# Fitting a nanobody to the strands of an HSP20-like domain

The surface this binder covers is a patch of β-strands and adjoining loops, where leucines and a tryptophan lie among charged and polar side chains. It belongs to an ArsA HSP20-like domain-containing protein from Sulfolobaceae.

Target sequence: MPAFRDLDELIKNLIKKEEEKLRRIEEEFEKEFKGFSSPLYSFRETDESYEYLIDMPKANLSTLKVESRPRKLYIACKTKDGKEYRLNITLPEDADPATMDVSKAKWLLKVTIKKRK

Starting binder, a nanobody (VHH) of 120 residues: QWQLVESGGGLVQAGGSLRLSCTASGFTFSDVFNGWYRQTAGNEREWVALIDKKGGTYYADSVKGRFTISRDNAKNTVYLQMNSLKPEDTAVYYCTALESGDDDDDPEYWGQGTPVTVSS

In silico complex, binder last:
Amino acid sequence: MPAFRDLDELIKNLIKKEEEKLRRIEEEFEKEFKGFSSPLYSFRETDESYEYLIDMPKANLSTLKVESRPRKLYIACKTKDGKEYRLNITLPEDADPATMDVSKAKWLLKVTIKKRK
Amino acid sequence: QWQLVESGGGLVQAGGSLRLSCTASGFTFSDVFNGWYRQTAGNEREWVALIDKKGGTYYADSVKGRFTISRDNAKNTVYLQMNSLKPEDTAVYYCTALESGDDDDDPEYWGQGTPVTVSS
Repeated sequence: MPAFRDLDELIKNLIKKEEEKLRRIEEEFEKEFKGFSSPLYSFRETDESYEYLIDMPKANLSTLKVESRPRKLYIACKTKDGKEYRLNITLPEDADPATMDVSKAKWLLKVTIKKRK
Repeated sequence: QWQLVESGGGLVQAGGSLRLSCTASGFTFSDVFNGWYRQTAGNEREWVALIDKKGGTYYADSVKGRFTISRDNAKNTVYLQMNSLKPEDTAVYYCTALESGDDDDDPEYWGQGTPVTVSS
């Protein structure tokens, strides 16, 4: 059964590659976060969604970047006094990043992500 | 004139409770976040709790499970029930109202602050 052994080794190598890719992504974000402030945030869950309220005093929201990826939510924003906020949130497994909704109120950011059905 | 007035602060022993109130006059809340921030000497204001227009509540990790924010729209009043108080909760507490939207020119509404002291 050489094909099954070869396939099993191929699957193991693909898993290792994906795990290394994810680890490198995490290391890159951790390096960027060391020089920046992490804003306070709150999480709540409704029947249909996950909601994140992020408090960024002095934020210059024209510099806001919000990016959703599988299992990850990344937020970056400069402040009016020359500092930067950065936040990396691990999303629940059933969060659907394609449904991300972003709303603002002054320095507050609310991110809503619906659950997959 | 638009005003937010806090009340309910004071001196309390650790483990005790206080209830703060914040009443709006001169305007009514519509599409706003209402909330509480606190400040110690030499530090910037720190977020404590917020409530959105639909009644969703959000808390800083340092107060989650101990503090409860609520709102009575008929009275134009926001409350902060503070239980299991710790000396670290000692601060001046400010209430705020923040309108939803992208307009940085919208006014900020802050109260004058109500001091809370928690003795050990």

Every structure and binding effect here is computed, and none is measured. Residues are numbered sequentially along each chain, not by an antibody scheme. Each mutant is made from, and compared with, the best design so far, called the parent.

## CDR2 and CDR1 against the strands

Does G56D do anything to binding at all? Yes, it is predicted to weaken it greatly. In the parent, G56 of CDR2 only brushes target R44. An aspartate might seem a natural partner for that arginine, yet the mutant has no reliable placement on the target. The loop may need glycine's small size or backbone freedom, though the contacts do not settle this. The starting design remains the parent.

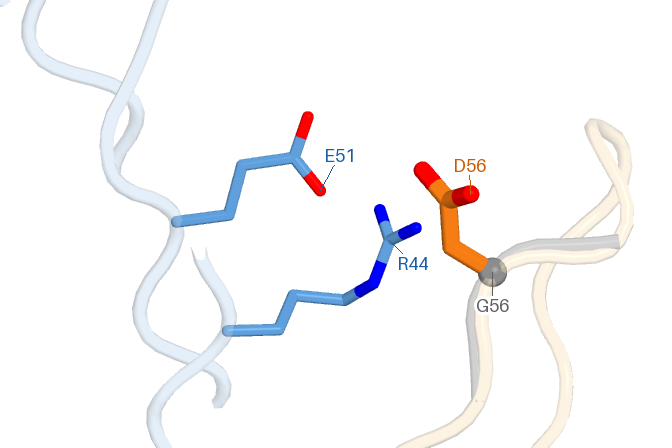
G56D laid onto the parent's pose, with the old side chain gray, the new one orange, and target R44 and E51 blue. Here and below, any dashes link polar atoms that lie close in one sampled model; some don't hold up in repeat predictions, and the text doesn't count them.

Pick the right word for the F33W mutant's binding: stronger or weaker? Stronger, by prediction. F33, in CDR1, rests against target L53, A105, L108 and K110. Tryptophan keeps these partners and also reaches target S103 and K104, suggesting that its larger ring system covers the patch more fully. Meanwhile, framework residue W47 trades target L40 and Y41 for L53. F33W is carried forward.

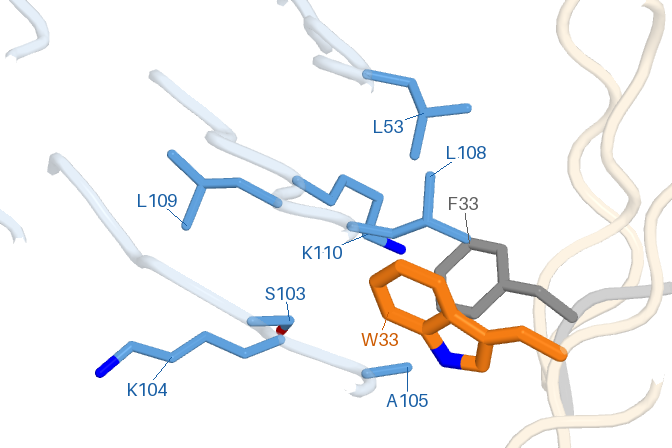
F33W among target L53, S103, K104, A105, L108 and K110.

## The CDR3 backbone

What is your best estimate: does G101Y strengthen, weaken or preserve binding? It weakens it severely, by this estimate. G101 in CDR3 forms a backbone-to-backbone hydrogen bond with target K104, and with tyrosine there, no convincing complex emerges. Such a bond draws the main chains close together, which probably makes a bulky side chain hard to accommodate. Glycine stays.

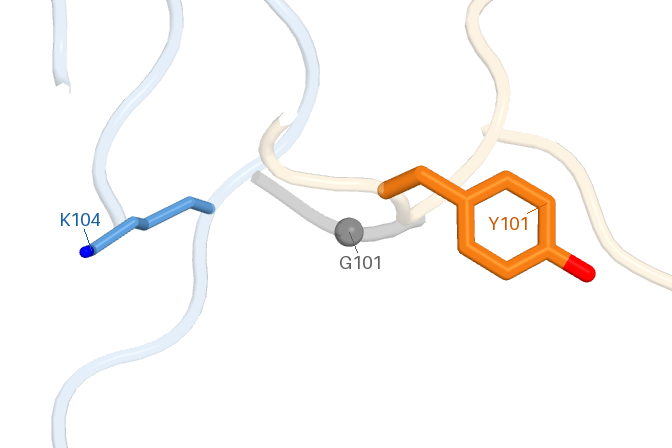
G101Y beside target K104.

## The patch around target L53

Would Y58L tighten or loosen the grip on the target? Loosen it considerably, as modelled. Y58 in CDR2 lies against target R44, L53 and K110 and hydrogen-bonds to E51. Leucine meets only target S42 and L53, and binder W33 loses its own contact with L53. A flat ring seems better able than a short, branched chain to span the target leucine and the long charged side chains around it. The parent is kept.

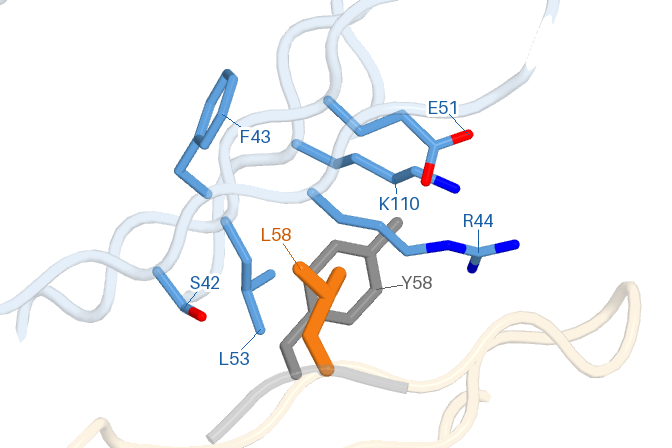
Y58L with target S42, R44, E51, L53 and K110.

Does combining W33K with Y58L change binding at all? Yes, predicted binding is far weaker. The substitutions remove both of these aromatic rings from around target L53, and the mutant finds no dependable pose. A lysine at binder position 33 would bring charge to nonpolar surface next to the positive target K110. Still, Y58L is very damaging alone, so the lysine's share is unknown. Neither is kept.

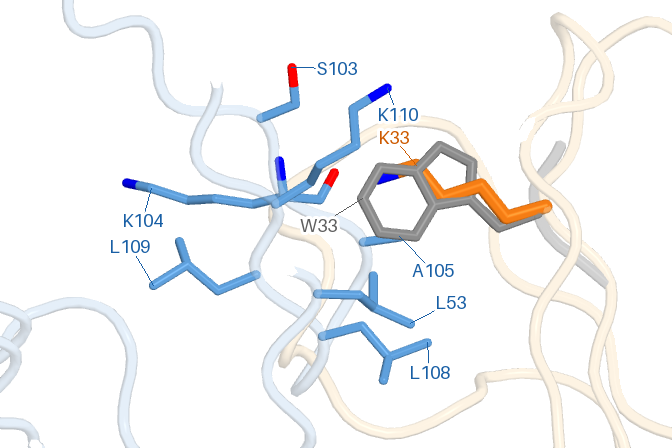
W33K laid onto the parent's pose, near target L53, A105, L108 and K110.

Is binding stronger or weaker with W33Q and D106Q together? Much weaker, the prediction says. In the parent, W33 covers target L53 and L108, while D106 in CDR3 hydrogen-bonds through its backbone to target K106. The mutant cannot be placed with confidence. Glutamine can make the same backbone bond but cannot supply a broad ring, so W33Q is the likelier cause, although the pair does not isolate it. Both are dropped.

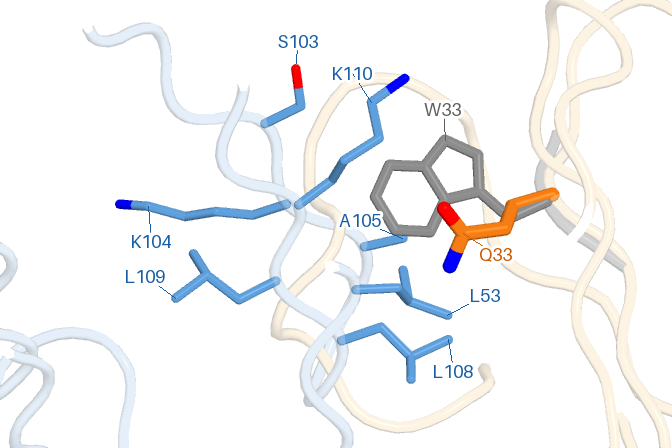
W33Q overlaid on the parent's pose, with target L53, A105, L108 and K110.

## The rim near target A105 and R44

By your best estimate, does E99S strengthen, weaken or preserve binding? It roughly preserves it, by this estimate. E99 in CDR3 only grazes target A105 and K106, and serine does the same. The glutamate has no salt bridge to give up, which may be why removing its charge matters so little even with a target lysine nearby. The parent keeps E99.

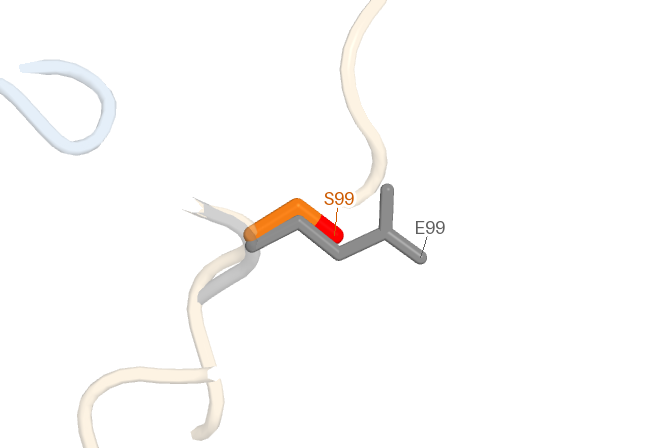
E99S, with no target residue close enough to be drawn.

Would W33E with T57W tighten or loosen the grip? The expected grip is far looser. Binder W33 sits across the target's leucine patch, whereas T57 in CDR2 merely skims target R44. With both replaced, no trustworthy pose is found. Burying glutamate against leucines is generally costly, and the new tryptophan might also crowd CDR2, but the effects cannot be separated here. The parent stands.

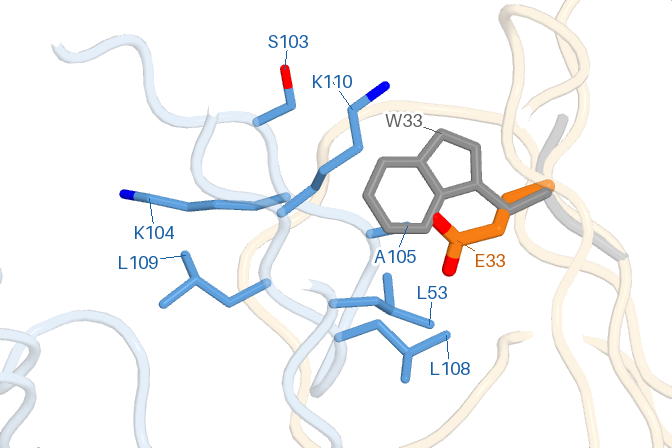
W33E laid onto the parent's pose, among target L53, K104, A105, L108 and K110.

Do Y58F and S100W together do anything to binding? Yes, they are computed to weaken it. Binder F58 lacks tyrosine's hydrogen bond to target E51 but lies against S42, R44, E51 and L53. In CDR3, S100 scarcely reaches the target, while W100 settles on target S103, K104 and A105, exactly the residues that binder W33 now loses. The tryptophans may be competing for one surface, though this pair alone cannot assign the loss. The mutant is set aside.

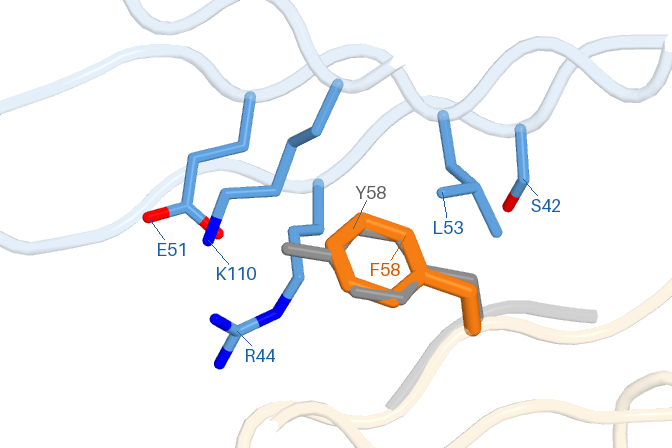
Y58F near target S42, R44, E51, L53 and K110.

## CDR3 at the loop carrying target K106 and W107

Which word fits the L98R mutant's binding, stronger or weaker? Weaker, and by a wide predicted margin. L98 in CDR3 nestles against target K106, W107 and L108. Arginine leaves the binder without a credible pose, plausibly because it puts a long, positive side chain into a largely nonpolar spot beside a lysine. Leucine is retained.

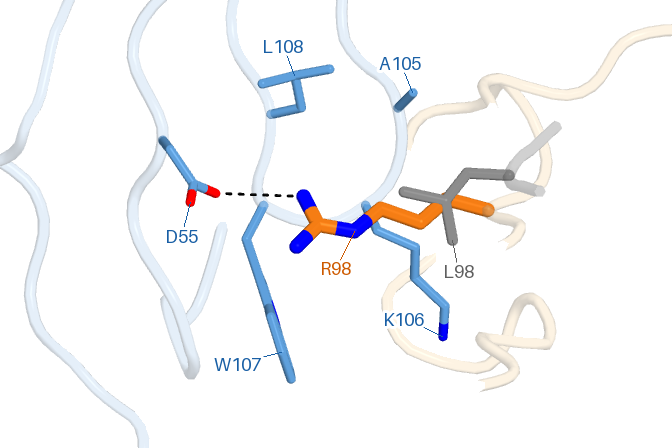
L98R with target D55, A105, K106, W107 and L108.

Would you estimate that E99M with D106L strengthens, weakens or preserves binding? The pair strengthens it, by this estimate. Direct contacts change little: binder M99 only brushes target K104, A105 and K106, and binder L106 keeps the backbone hydrogen bond to target K106. Elsewhere, binder E108 gains a salt bridge to that lysine, while binder L50 loses touch with target L108. Removing acidic neighbors from CDR3 may help E108 take up its new position, but neither substitution can claim the gain alone. Both join F33W in the parent.

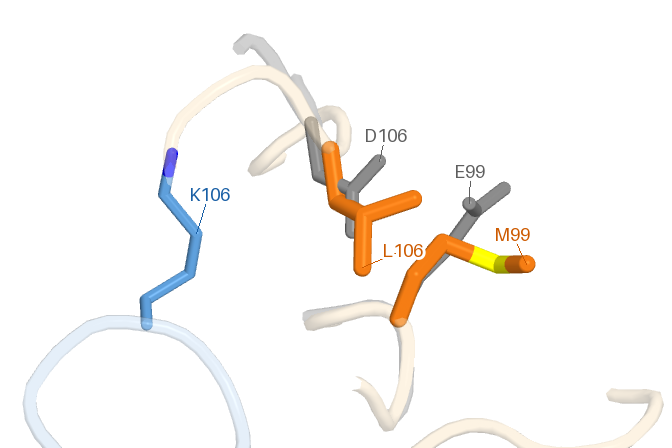
E99M and D106L near target K106.

On this parent, would G101Y tighten or loosen the grip? Loosen it, as predicted here. The complex can be modelled this time, and glycine's backbone hydrogen bond to target K104 is gone, with tyrosine making only glancing contact with K104, A105 and K106. Binder E108 also loses its packing and salt bridge with target K106. This supports the inference that glycine permits a close approach of the backbones, and G101 stays.

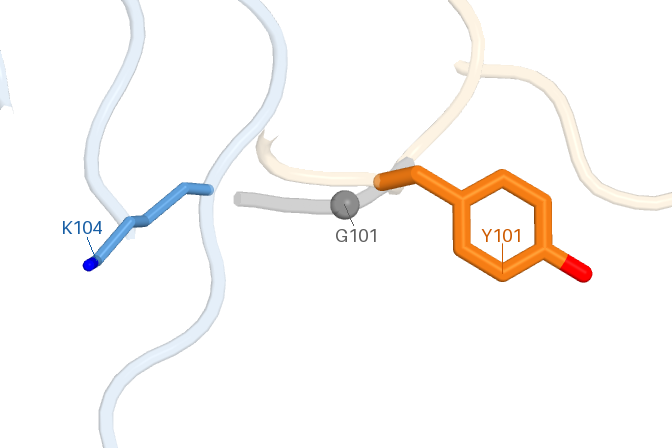
G101Y next to target K104.

## Binder positions 58 and 33 over the strands

Does Y58L affect binding in the present parent? Yes, it sharply weakens predicted binding. Leucine touches target R44, L53 and K110 but gives up tyrosine's packing and hydrogen bond with E51. Framework residue Y37 also stops packing against target W107, hinting that the disturbance spreads across the interface. The altered CDR3 evidently does not make up for the missing ring, and the substitution is dropped.

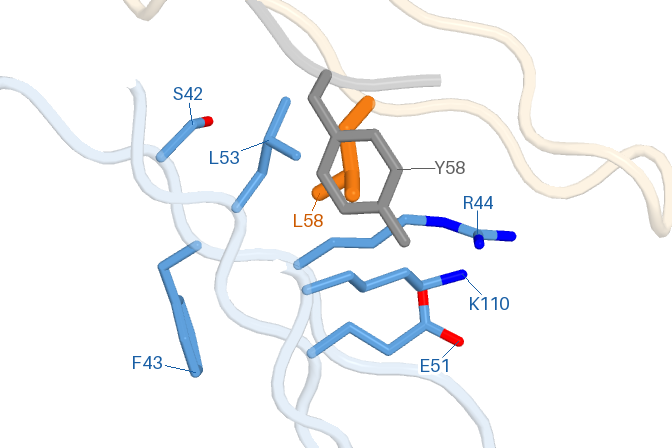
Y58L among target S42, R44, E51, L53 and K110.

Stronger or weaker: which describes the Y58I mutant's binding? Far weaker, as computed. Isoleucine contacts target S42, R44 and L53 but, like leucine, misses E51. New hydrogen bonds link the backbone of binder T57 to target R44, and binder K64 to the backbone of target F43. However, binder W33 and Y37 lose their packing on target L53 and W107, respectively, and binder E44 loses its salt bridge to target K58. Hydrophobicity alone seems insufficient here, and the parent is unchanged.

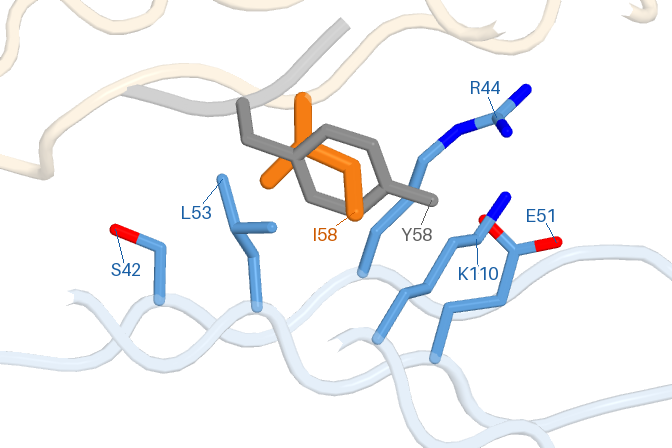
Y58I with target S42, R44, E51, L53 and K110.

What is your estimate for W33M: is binding strengthened, weakened or preserved? Greatly weakened, by this estimate. Methionine holds on to target L53 and L108 but loses S103, K104, A105 and K110. Binder W47 shifts from target L53 back to L40 and Y41, and binder L50 regains target L108. Since methionine is also nonpolar, the result suggests that tryptophan's breadth and rigidity matter. W33 stays.

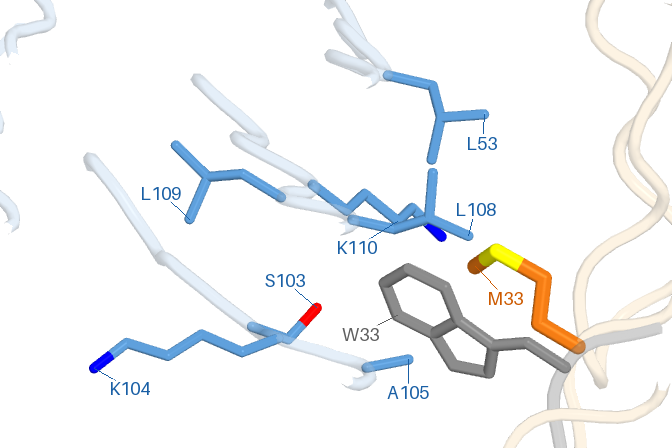
W33M among target L53, S103, K104, A105, L108 and K110.

## Binder position 98 beside target W107

Would L98I with D104Y tighten or loosen the hold on the target? Loosen it markedly, in the prediction. Binder I98 keeps leucine's partners, target K106, W107 and L108, and adds A105. In CDR3, Y104 preserves the backbone hydrogen bond to target K106 and adds packing against K80. These contacts do not explain the loss. Isoleucine's branching near the backbone could matter, as could removing a negative charge near the target's lysines. Neither substitution is kept.

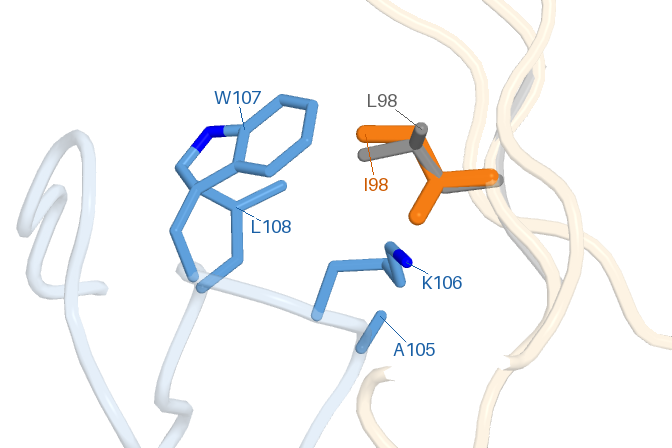
L98I, with the parent laid onto the mutant's pose, near target A105, K106, W107 and L108.

Do D52M and L98Q together make any difference to binding? Yes, they are predicted to weaken it drastically. In the parent, D52 of CDR2 forms a salt bridge with target K110 while sitting near the like-charged E51. Methionine would remove the attraction along with the repulsion, and glutamine at binder position 98 would set a polar amide against target W107 and L108. No well-defined complex results, and either change could be responsible. The parent stands.

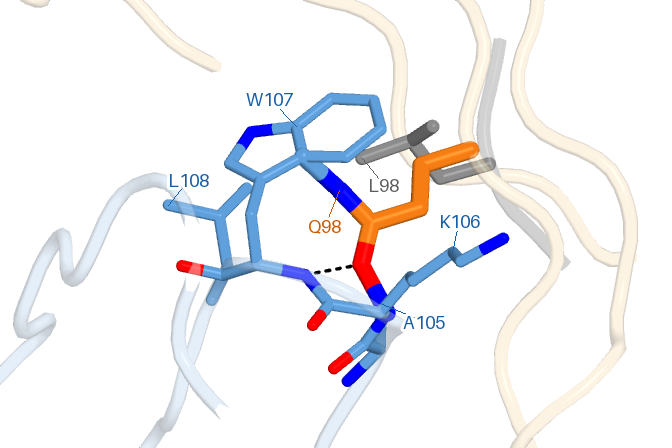
L98Q beside target A105, K106, W107 and L108.

## CDR2 between target R44 and K110

Pick the word for binding with Y58F on its own: stronger or weaker? Stronger, as modelled. Phenylalanine gives up the hydrogen bond to target E51, yet still lies against R44, E51 and L53 and adds S42 and K110. The ring therefore appears to be the valuable part, and it may seat better without the hydroxyl. This casts suspicion on S100W in the earlier pair, although that parent was different. Y58F is carried forward.

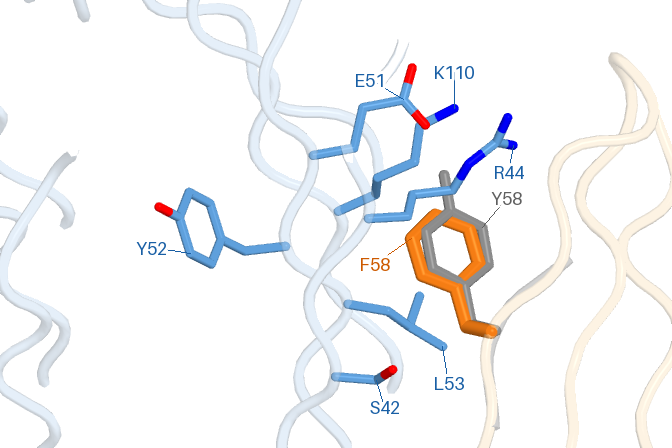
Y58F among target S42, R44, E51, L53 and K110.

By your estimate, do F29V and F58L together strengthen, weaken or preserve binding? They weaken it greatly, by this estimate. Binder position 29, in CDR1, makes no lasting target contact with either side chain. Binder L58 keeps target R44 and L53 but loses S42, E51 and K110, and binder W33 again parts from L53. New hydrogen bonds, from binder K64 to target S42 and F43 and from binder D104 to target L61, do not compensate. The earlier leucine mutants point toward F58L, though F29V could unsettle CDR1 from within. Both are discarded.

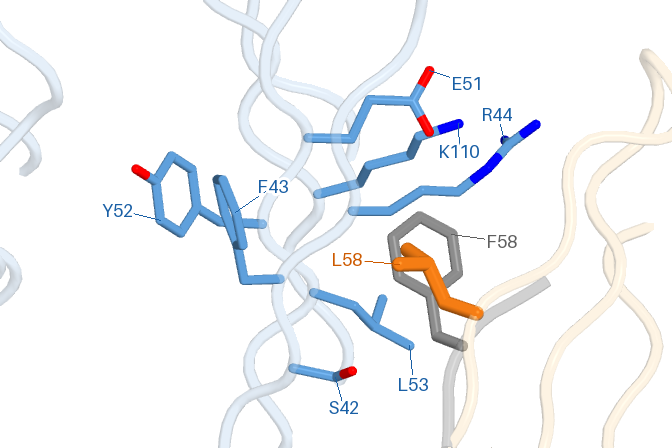
F58L with target S42, F43, R44, E51, L53 and K110.

## The interface as a whole

The best design carries F33W, Y58F, E99M and D106L. It is predicted to bind far better than the starting design, and its interface is modelled with confidence.

Final sequence: QWQLVESGGGLVQAGGSLRLSCTASGFTFSDVWNGWYRQTAGNEREWVALIDKKGGTFYADSVKGRFTISRDNAKNTVYLQMNSLKPEDTAVYYCTALMSGDDDDLPEYWGQGTPVTVSS

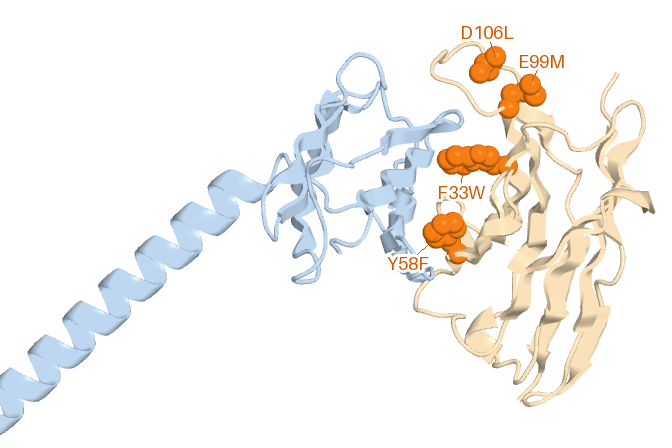
The whole final complex, with the target pale blue, the binder pale orange and the side chains that differ from the start as orange spheres.

The predictions favor broad aromatic rings over the strands around target L53: tryptophan at binder position 33 and phenylalanine at 58. Along target K104 to L108, they favor keeping leucine at binder position 98 and glycine at 101, whose backbone pairs with the target's. Methionine at binder position 99 and leucine at 106 are favored as a pair, accompanied by a salt bridge from binder E108 to target K106.

Other contacts support this core, though none is tested in isolation. Framework residues Y37 and W110 meet target W107, binder W47 covers target S42, L53 and D55, and binder D52 and D102 pair with target K110 and K104, respectively.

The predictions argue against aliphatic replacements for the rings at binder positions 33 and 58, aspartate at 56 and tyrosine at 101. Every mutant with a charged or polar side chain at 33 or 98 fares badly, and a large residue at 100 may compete with W33. Above all, they favor keeping the rings seated on the target's leucine patch, since hydrogen bonds gained at the edges do not make up for losing that fit.